Biochemist: The target is a DUF4279 domain-containing protein from Spirochaetia, possibly just one domain of it, and the binder is a 63-residue minibinder.

Target sequence: MSNRVTTGWAILTVSGQELHPEDVTRILGVEPDRIIPRDAWGKGIWQINSRPAGNEPIEEHVKDLLRRLAPVRRSLRQLAREHEVLVSCVMDAGDESDAYFELDSRYLLLAGAIGARMQFRFHARFMEE

Starting binder: PTSEQQRAQDRLMVELRALLKRMREAPLNSEEWNALYKQASGVLEQLEAIGMDGMAWPELLDE

The two are predicted to dock like this:
Amino acid sequence: MSNRVTTGWAILTVSGQELHPEDVTRILGVEPDRIIPRDAWGKGIWQINSRPAGNEPIEEHVKDLLRRLAPVRRSLRQLAREHEVLVSCVMDAGDESDAYFELDSRYLLLAGAIGARMQFRFHARFMEE
Amino acid sequence: PTSEQQRAQDRLMVELRALLKRMREAPLNSEEWNALYKQASGVLEQLEAIGMDGMAWPELLDE
């Protein structure tokens, strides 16, 4: 019996107190889906979103990001030495009380190779009487 | 790439595939899994150090 989560998306974020998002675009040659400029109150943020549909398994979202970033993997690793590189997985299990997801070791290895941390935000609601 | 680099890549890819297979078989949250992960990470670093990780990324992503 499987309650595997099939609703989600993934986001790769480069962020830092000294980060200028335009520098990330220049270094990687990849256009971001979202930026937040650095200012006195917050760190700079550069983000790209996974492109698979929201009903695709989270693995496909992570694979999409890694595939698109593979050509610039070394530049990302260098950025990760000076800033935070984060792969966020956002998943919604609906009202299942025992939902789960899986990421194959391959994707964990590759995320580590670019210096990324992984973060998981998981919403599950129990059915209540 | 030189013939030596290609042979090194071939050896390292065989090792990486074997480690990944063993990781799929190892118990979750085990010292065995952690040790295999560290070994696999080290093999990938060796491929990167010789400039021959270009095959590893597509292969891992397509499987």

What is the site like?

Structural biologist: It is mostly helical, with hydrophobic target residues such as Leu66, Leu108, Leu109 and Leu110 alongside Arg67, Arg73, Arg74, Arg77 and Arg106. The starting binder meets these with nonpolar and acidic side chains. All structures and binding effects here are predictions, so experiments might show something different.

Biochemist: Each trial alters the baseline, the best binder so far. What comes of alanine in place of Pro27?

Structural biologist: The modelled interface is about as good as before, so the baseline stands. Neither residue holds a contact with the target from this loop. Elsewhere, binder Arg24 and Glu48 gain salt bridges to target Asp104 and Arg74, respectively, while binder Tyr37 loses its hydrogen bond to the backbone of target Leu108.

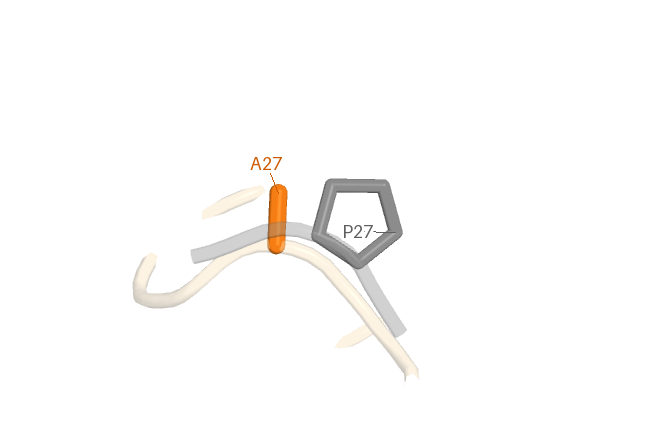
Alanine (orange) in place of binder Pro27 (gray), with target residues, blue in other close-ups, too distant to draw. Only one of the repeated predictions is pictured each time, with dashes for its possible hydrogen bonds; the text follows the consensus of the predictions, so the two can differ.

Biochemist: And lysine in place of Leu20?

Structural biologist: That is predicted to impair binding severely, and leucine stays. Leu20, in the binder's first helix, rests against target Arg106, whereas the variant cannot be placed reliably. Lysine probably spoils a nonpolar contact while bringing positive charge up to an arginine.

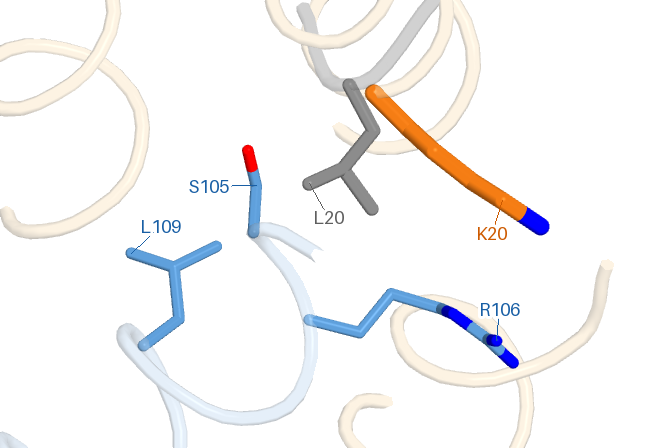
Lysine in place of binder Leu20, overlaid on the earlier pose beside target Ser105, Arg106 and Leu109.

Biochemist: What about arginine in place of Glu45?

Structural biologist: The modelled interface improves, making this the baseline. Glu45, in the binder's second helix, forms a salt bridge with target Arg77, and the arginine finds no lasting partner. The contacts do not explain the gain.

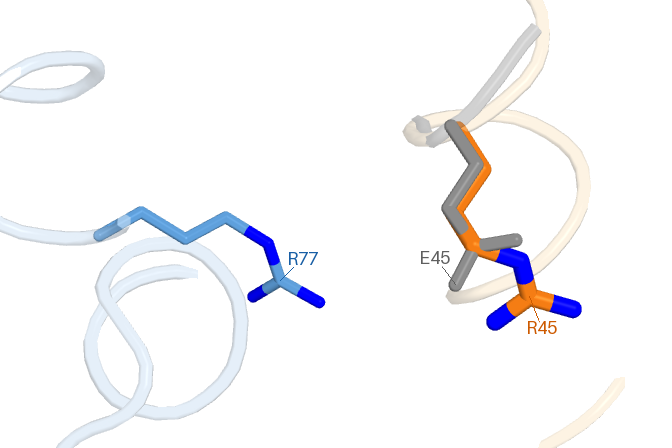
Arginine in place of binder Glu45, near target Arg77.

Biochemist: How do phenylalanine in place of Leu44, alanine in place of Glu48 and tyrosine in place of Leu60 fare together?

Structural biologist: They are computed to be highly unfavorable and are dropped. In the baseline, Leu60 in the binder's third helix lies against target Arg106 and Leu110, with a backbone hydrogen bond to that arginine. Binder Leu44 and Glu48 only graze the target. The variant has no trustworthy pose. Larger aromatic rings may crowd the interface, but no single substitution can be blamed.

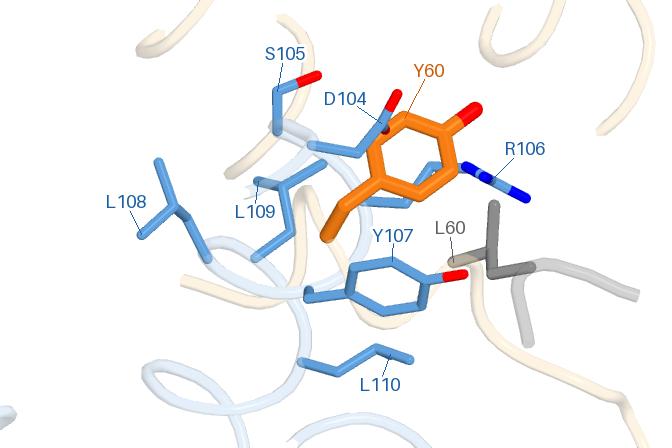
Tyrosine in place of binder Leu60, overlaid on the earlier pose beside target residues Asp104 through Leu110.

Biochemist: What happens with valine in place of Glu48, tryptophan in place of Gly54 and glutamate in place of Asp62?

Structural biologist: The combination is predicted to be very damaging, so the baseline holds. Beforehand, binder Glu48 skims target Arg74 and Ala113, binder Gly54 brushes target Arg73, and binder Asp62 pairs with target Arg67. Afterward, the binder's placement is uncertain. There may be no room for tryptophan where glycine sits, though this trial does not isolate that.

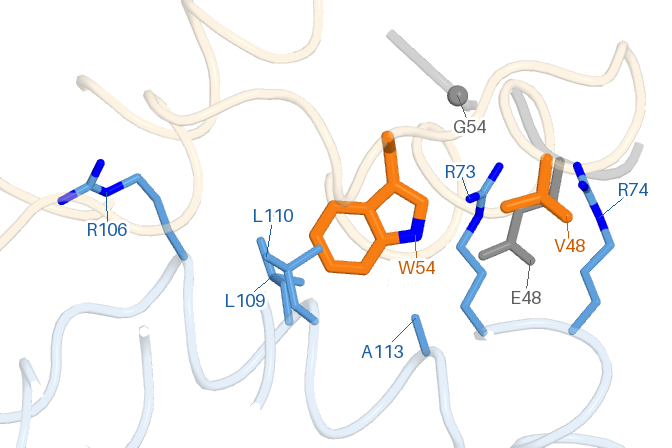
Tryptophan in place of binder Gly54 and valine in place of Glu48, overlaid on the earlier pose near target Arg73, Arg74 and Ala113.

Biochemist: And phenylalanine in place of Gln9, glutamate back in place of Arg45, and asparagine in place of Asp62?

Structural biologist: The modelled interface improves greatly, and all three enter the baseline. In the binder's tail, Asn62 hydrogen-bonds to target Arg67, replacing the aspartate's salt bridge. Binder positions 9 and 45 have no persistent target contact before or after.

Elsewhere, binder Leu20 gains contact with target Ser105, and binder Arg24 forms a salt bridge with target Asp104. Binder Trp57 loses its packing against target Leu66, as do binder Leu60 and Glu63 against target Arg106. These mixed shifts do not reveal which substitution matters.

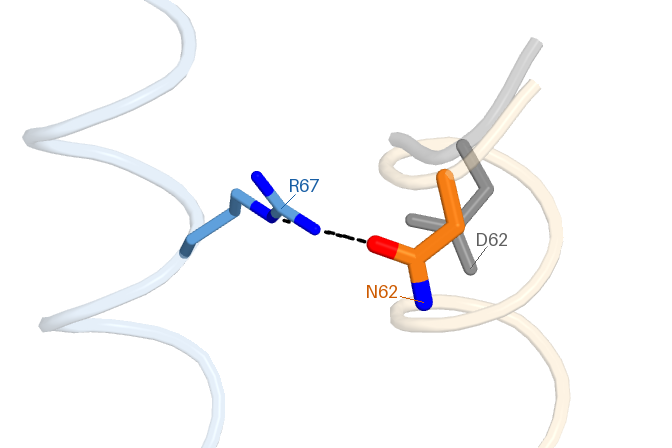
Asparagine in place of binder Asp62, beside target Arg67.

Biochemist: What of lysine in place of Arg24, alanine in place of Pro27, and phenylalanine in place of both Trp33 and Tyr37?

Structural biologist: The set is predicted to be tolerated, without a gain, and is not kept. Binder Lys24 lacks the arginine's salt bridge to target Asp104 and only brushes target Ser105. The binder's ring at 33 shifts from target Leu108 to Ser105, while its ring at 37 keeps target Leu109 and adds Leu108. Position 27 still has no steady partner. The packing changes may offset the lost bridge.

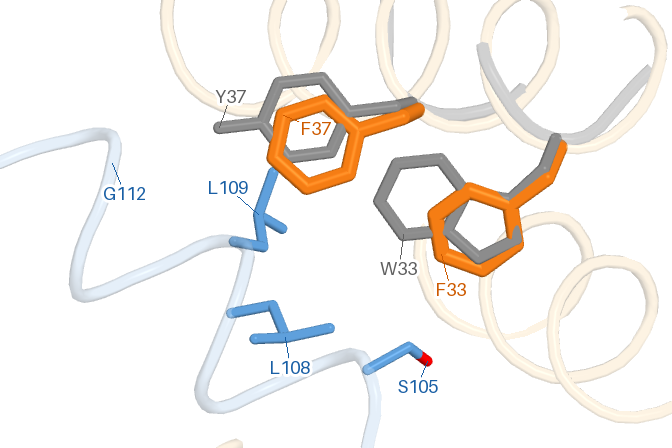
Phenylalanine in place of binder Trp33 and Tyr37, near target Ser105, Leu108 and Leu109.

Biochemist: How does tryptophan in place of Asn62 do?

Structural biologist: It is computed to be neutral, so asparagine remains. The ring lies against target Arg67 instead of hydrogen-bonding to it. Aromatic rings often pair well with arginine, so this may be an even trade.

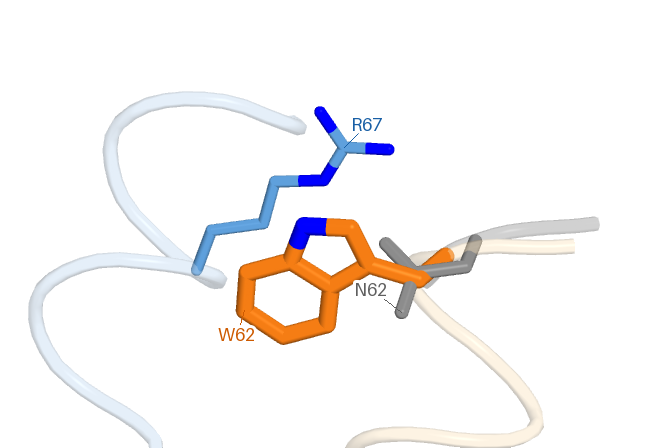
Tryptophan in place of binder Asn62, beside target Arg67.

Biochemist: And phenylalanine in place of Glu63?

Structural biologist: Predicted binding hardly changes, and the baseline stays. Glu63, at the binder's end, only grazes target Arg106, while phenylalanine settles against it. Other contacts appear too, including binder Trp57 with target Leu66, yet they bring no overall gain.

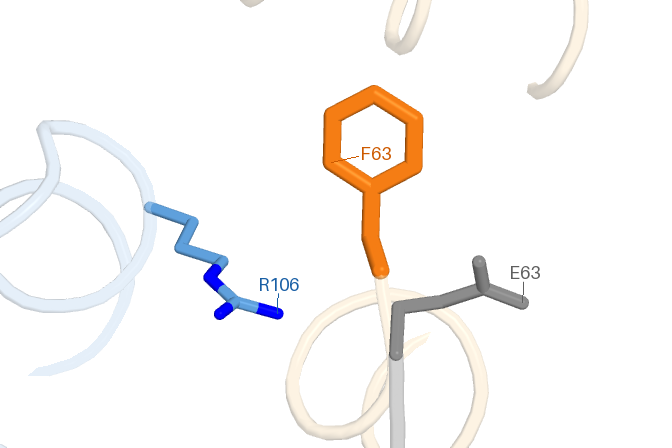
Phenylalanine in place of binder Glu63, beside target Arg106.

Biochemist: What does methionine in place of Leu44 do?

Structural biologist: The modelled interface deteriorates, so leucine is retained. Both side chains reach target Leu109 from the binder's second helix, and the variant even adds contacts elsewhere, such as binder Tyr37 with target Leu108. The contacts leave the decline unexplained, though the more flexible methionine may cost more to hold still.

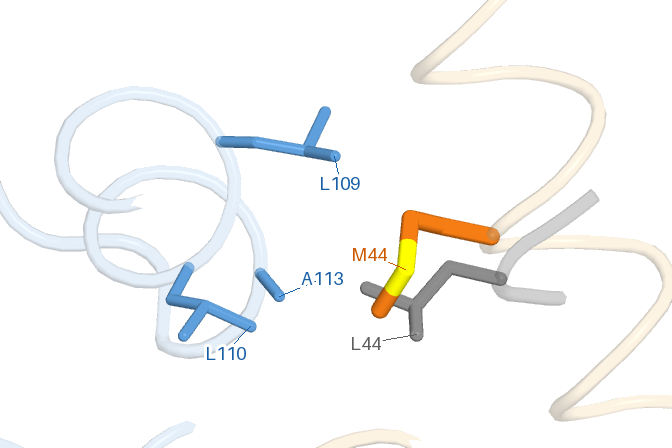
Methionine in place of binder Leu44, near target Leu109, Leu110 and Ala113.

Biochemist: What about phenylalanine in place of Trp33 on its own?

Structural biologist: This is predicted to improve binding and joins the baseline. Tryptophan, in the binder's second helix, leans on target Leu108, which the smaller ring scarcely reaches. Meanwhile, binder Leu20 gains a backbone hydrogen bond to target Ser105 and packing against target Leu109. Less bulk may let the first helix seat more closely, although the same substitution brings no net gain in the earlier combination.

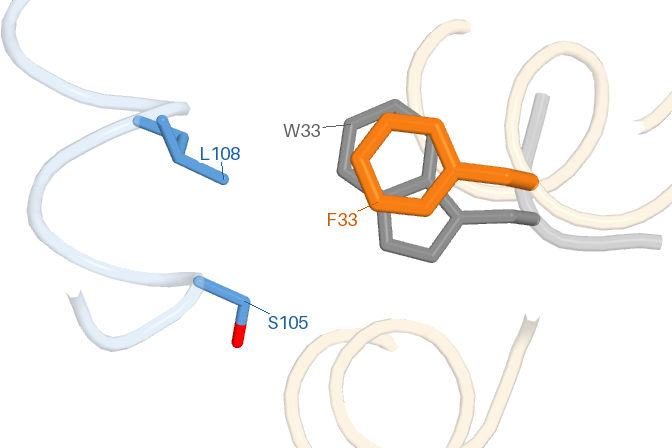
Phenylalanine in place of binder Trp33, near target Ser105 and Leu108.

Biochemist: And serine in place of Thr2?

Structural biologist: It is computed to make little difference and is not adopted. Neither residue, at the start of the binder, engages the target steadily.

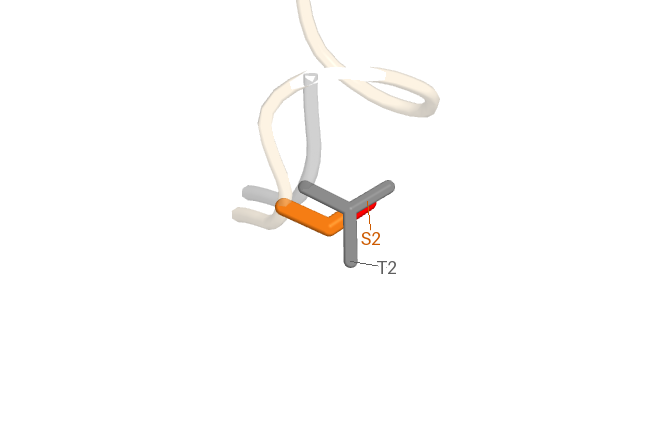
Serine in place of binder Thr2, with no target residue near enough to draw.

Biochemist: How about aspartate in place of Ser3?

Structural biologist: The modelled interface holds level, leaving the baseline as it is. This first-helix position lacks a stable contact either way, so the added charge is probably too remote from the target's arginines to matter.

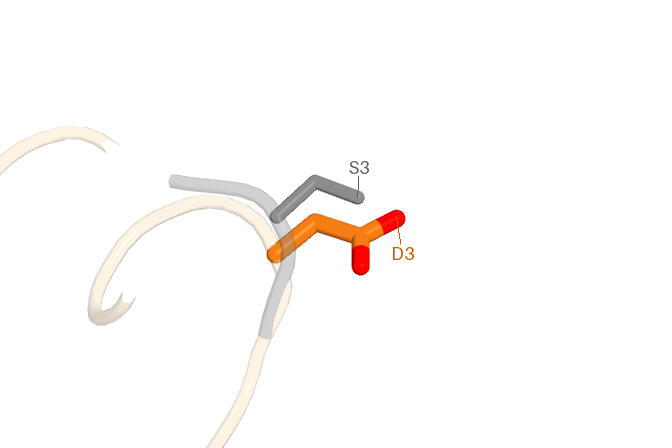
Aspartate in place of binder Ser3, with no target residue close enough to show.

Biochemist: What follows from lysine in place of Arg24, isoleucine in place of Leu28, leucine in place of Ala40 and proline in place of Leu60?

Structural biologist: Together they are predicted to impair binding greatly, and none is kept. In the baseline, binder Arg24 pairs with target Asp104, binder Leu28 grazes target Leu108, binder Ala40 sits against target Leu109, and binder Leu60 contacts target Arg106 and Leu110. No dependable pose emerges for the variant. Proline could distort the third helix, or leucine could overfill the alanine's space, but their effects cannot be separated.

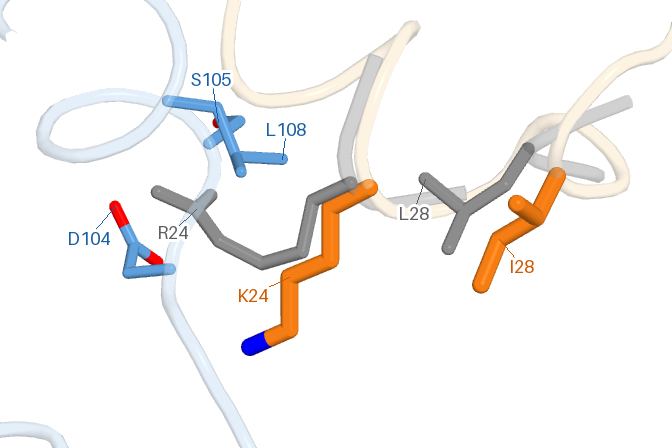
Lysine in place of binder Arg24 and isoleucine in place of Leu28, overlaid on the earlier pose near target Asp104, Ser105 and Leu108.

Biochemist: And threonine in place of Arg24, glutamine in place of Glu48 and lysine in place of Leu61?

Structural biologist: That set is computed to be strongly unfavorable and is discarded. Binder Arg24 and Glu48 form baseline salt bridges with target Asp104 and Arg77, respectively. Leu61, in the binder's third helix, nestles among target Leu66, Arg67, Tyr107 and Leu110. The variant's position is unresolved, but losing charge pairs while putting lysine into a largely nonpolar patch is a plausible cause.

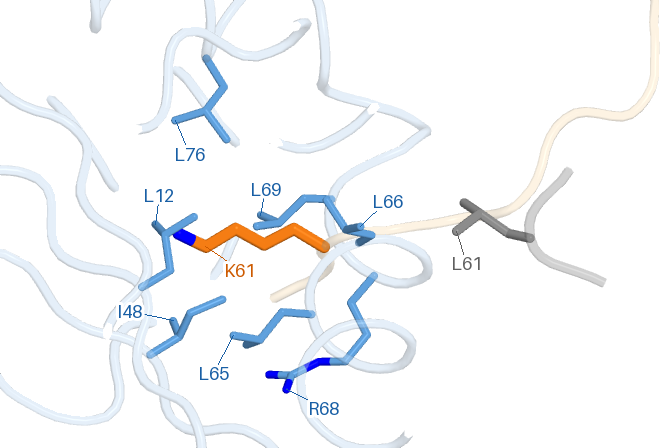
Lysine in place of binder Leu61, overlaid on the earlier pose with target residues including Leu65, Leu66 and Leu69.

Biochemist: What about alanine in place of Pro27, glycine in place of Leu28, isoleucine in place of Leu47 and glutamine in place of Pro58?

Structural biologist: The group is predicted to be advantageous and becomes the baseline. Binder Leu28 lightly touches target Leu108 beforehand, but none of the new residues contacts the target consistently. Elsewhere, binder Trp57 trades target Ala113 for Leu66, and binder Leu60 and Glu63 regain packing against target Arg106. Changes in the loop and the second and third helices may adjust the fit indirectly, with no substitution earning the credit alone.

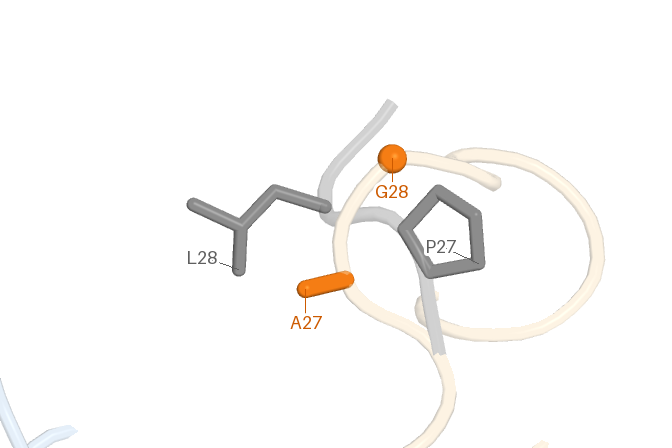
Glycine in place of binder Leu28 and alanine in place of Pro27, with the old binder overlaid on the new pose and no target residue near enough to draw.

Biochemist: Which design is best overall?

Structural biologist: That one, and its modelled interface is confident and greatly improved over the start. It carries Phe9, Ala27, Gly28, Phe33, Ile47, Gln58 and Asn62, with the original Glu45 restored.

Final binder: PTSEQQRAFDRLMVELRALLKRMREAAGNSEEFNALYKQASGVLEQIEAIGMDGMAWQELLNE

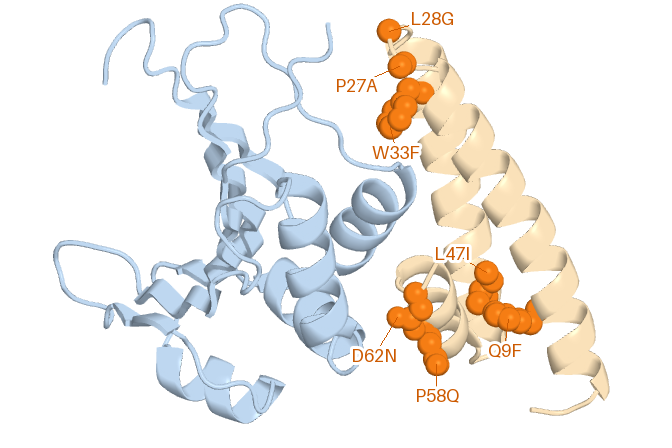
The final complex, with the target pale blue, the binder pale orange and side chains that differ from the start as orange spheres.

Biochemist: So what does this target want from a binder?

Structural biologist: The predictions favor a nonpolar center with polar partners around it. Binder Leu20, Tyr37, Ala40 and Leu44 cover target Leu109, while binder Trp57, Leu60 and Leu61 gather around target Leu110. Acidic binder residues meet the target's arginines: Glu48 pairs with Arg74 and Arg77, Asp53 with Arg73 and Arg74, and Glu63 with Arg106. Binder Arg24 pairs with target Asp104. Several of these roles, including those of binder Asp53 and Trp57, rest on modelled contacts alone.

On the binder, single substitutions favor leucine over lysine at 20, leucine over methionine at 44, and phenylalanine over tryptophan at 33. The tail accepts polar or aromatic residues at 62 and 63. More tentatively, because the evidence comes from combinations, the predictions favor keeping 40 and 54 small and 48 acidic, and avoiding aromatic rings at 44 and 60, proline at 60 and positive charge at 61.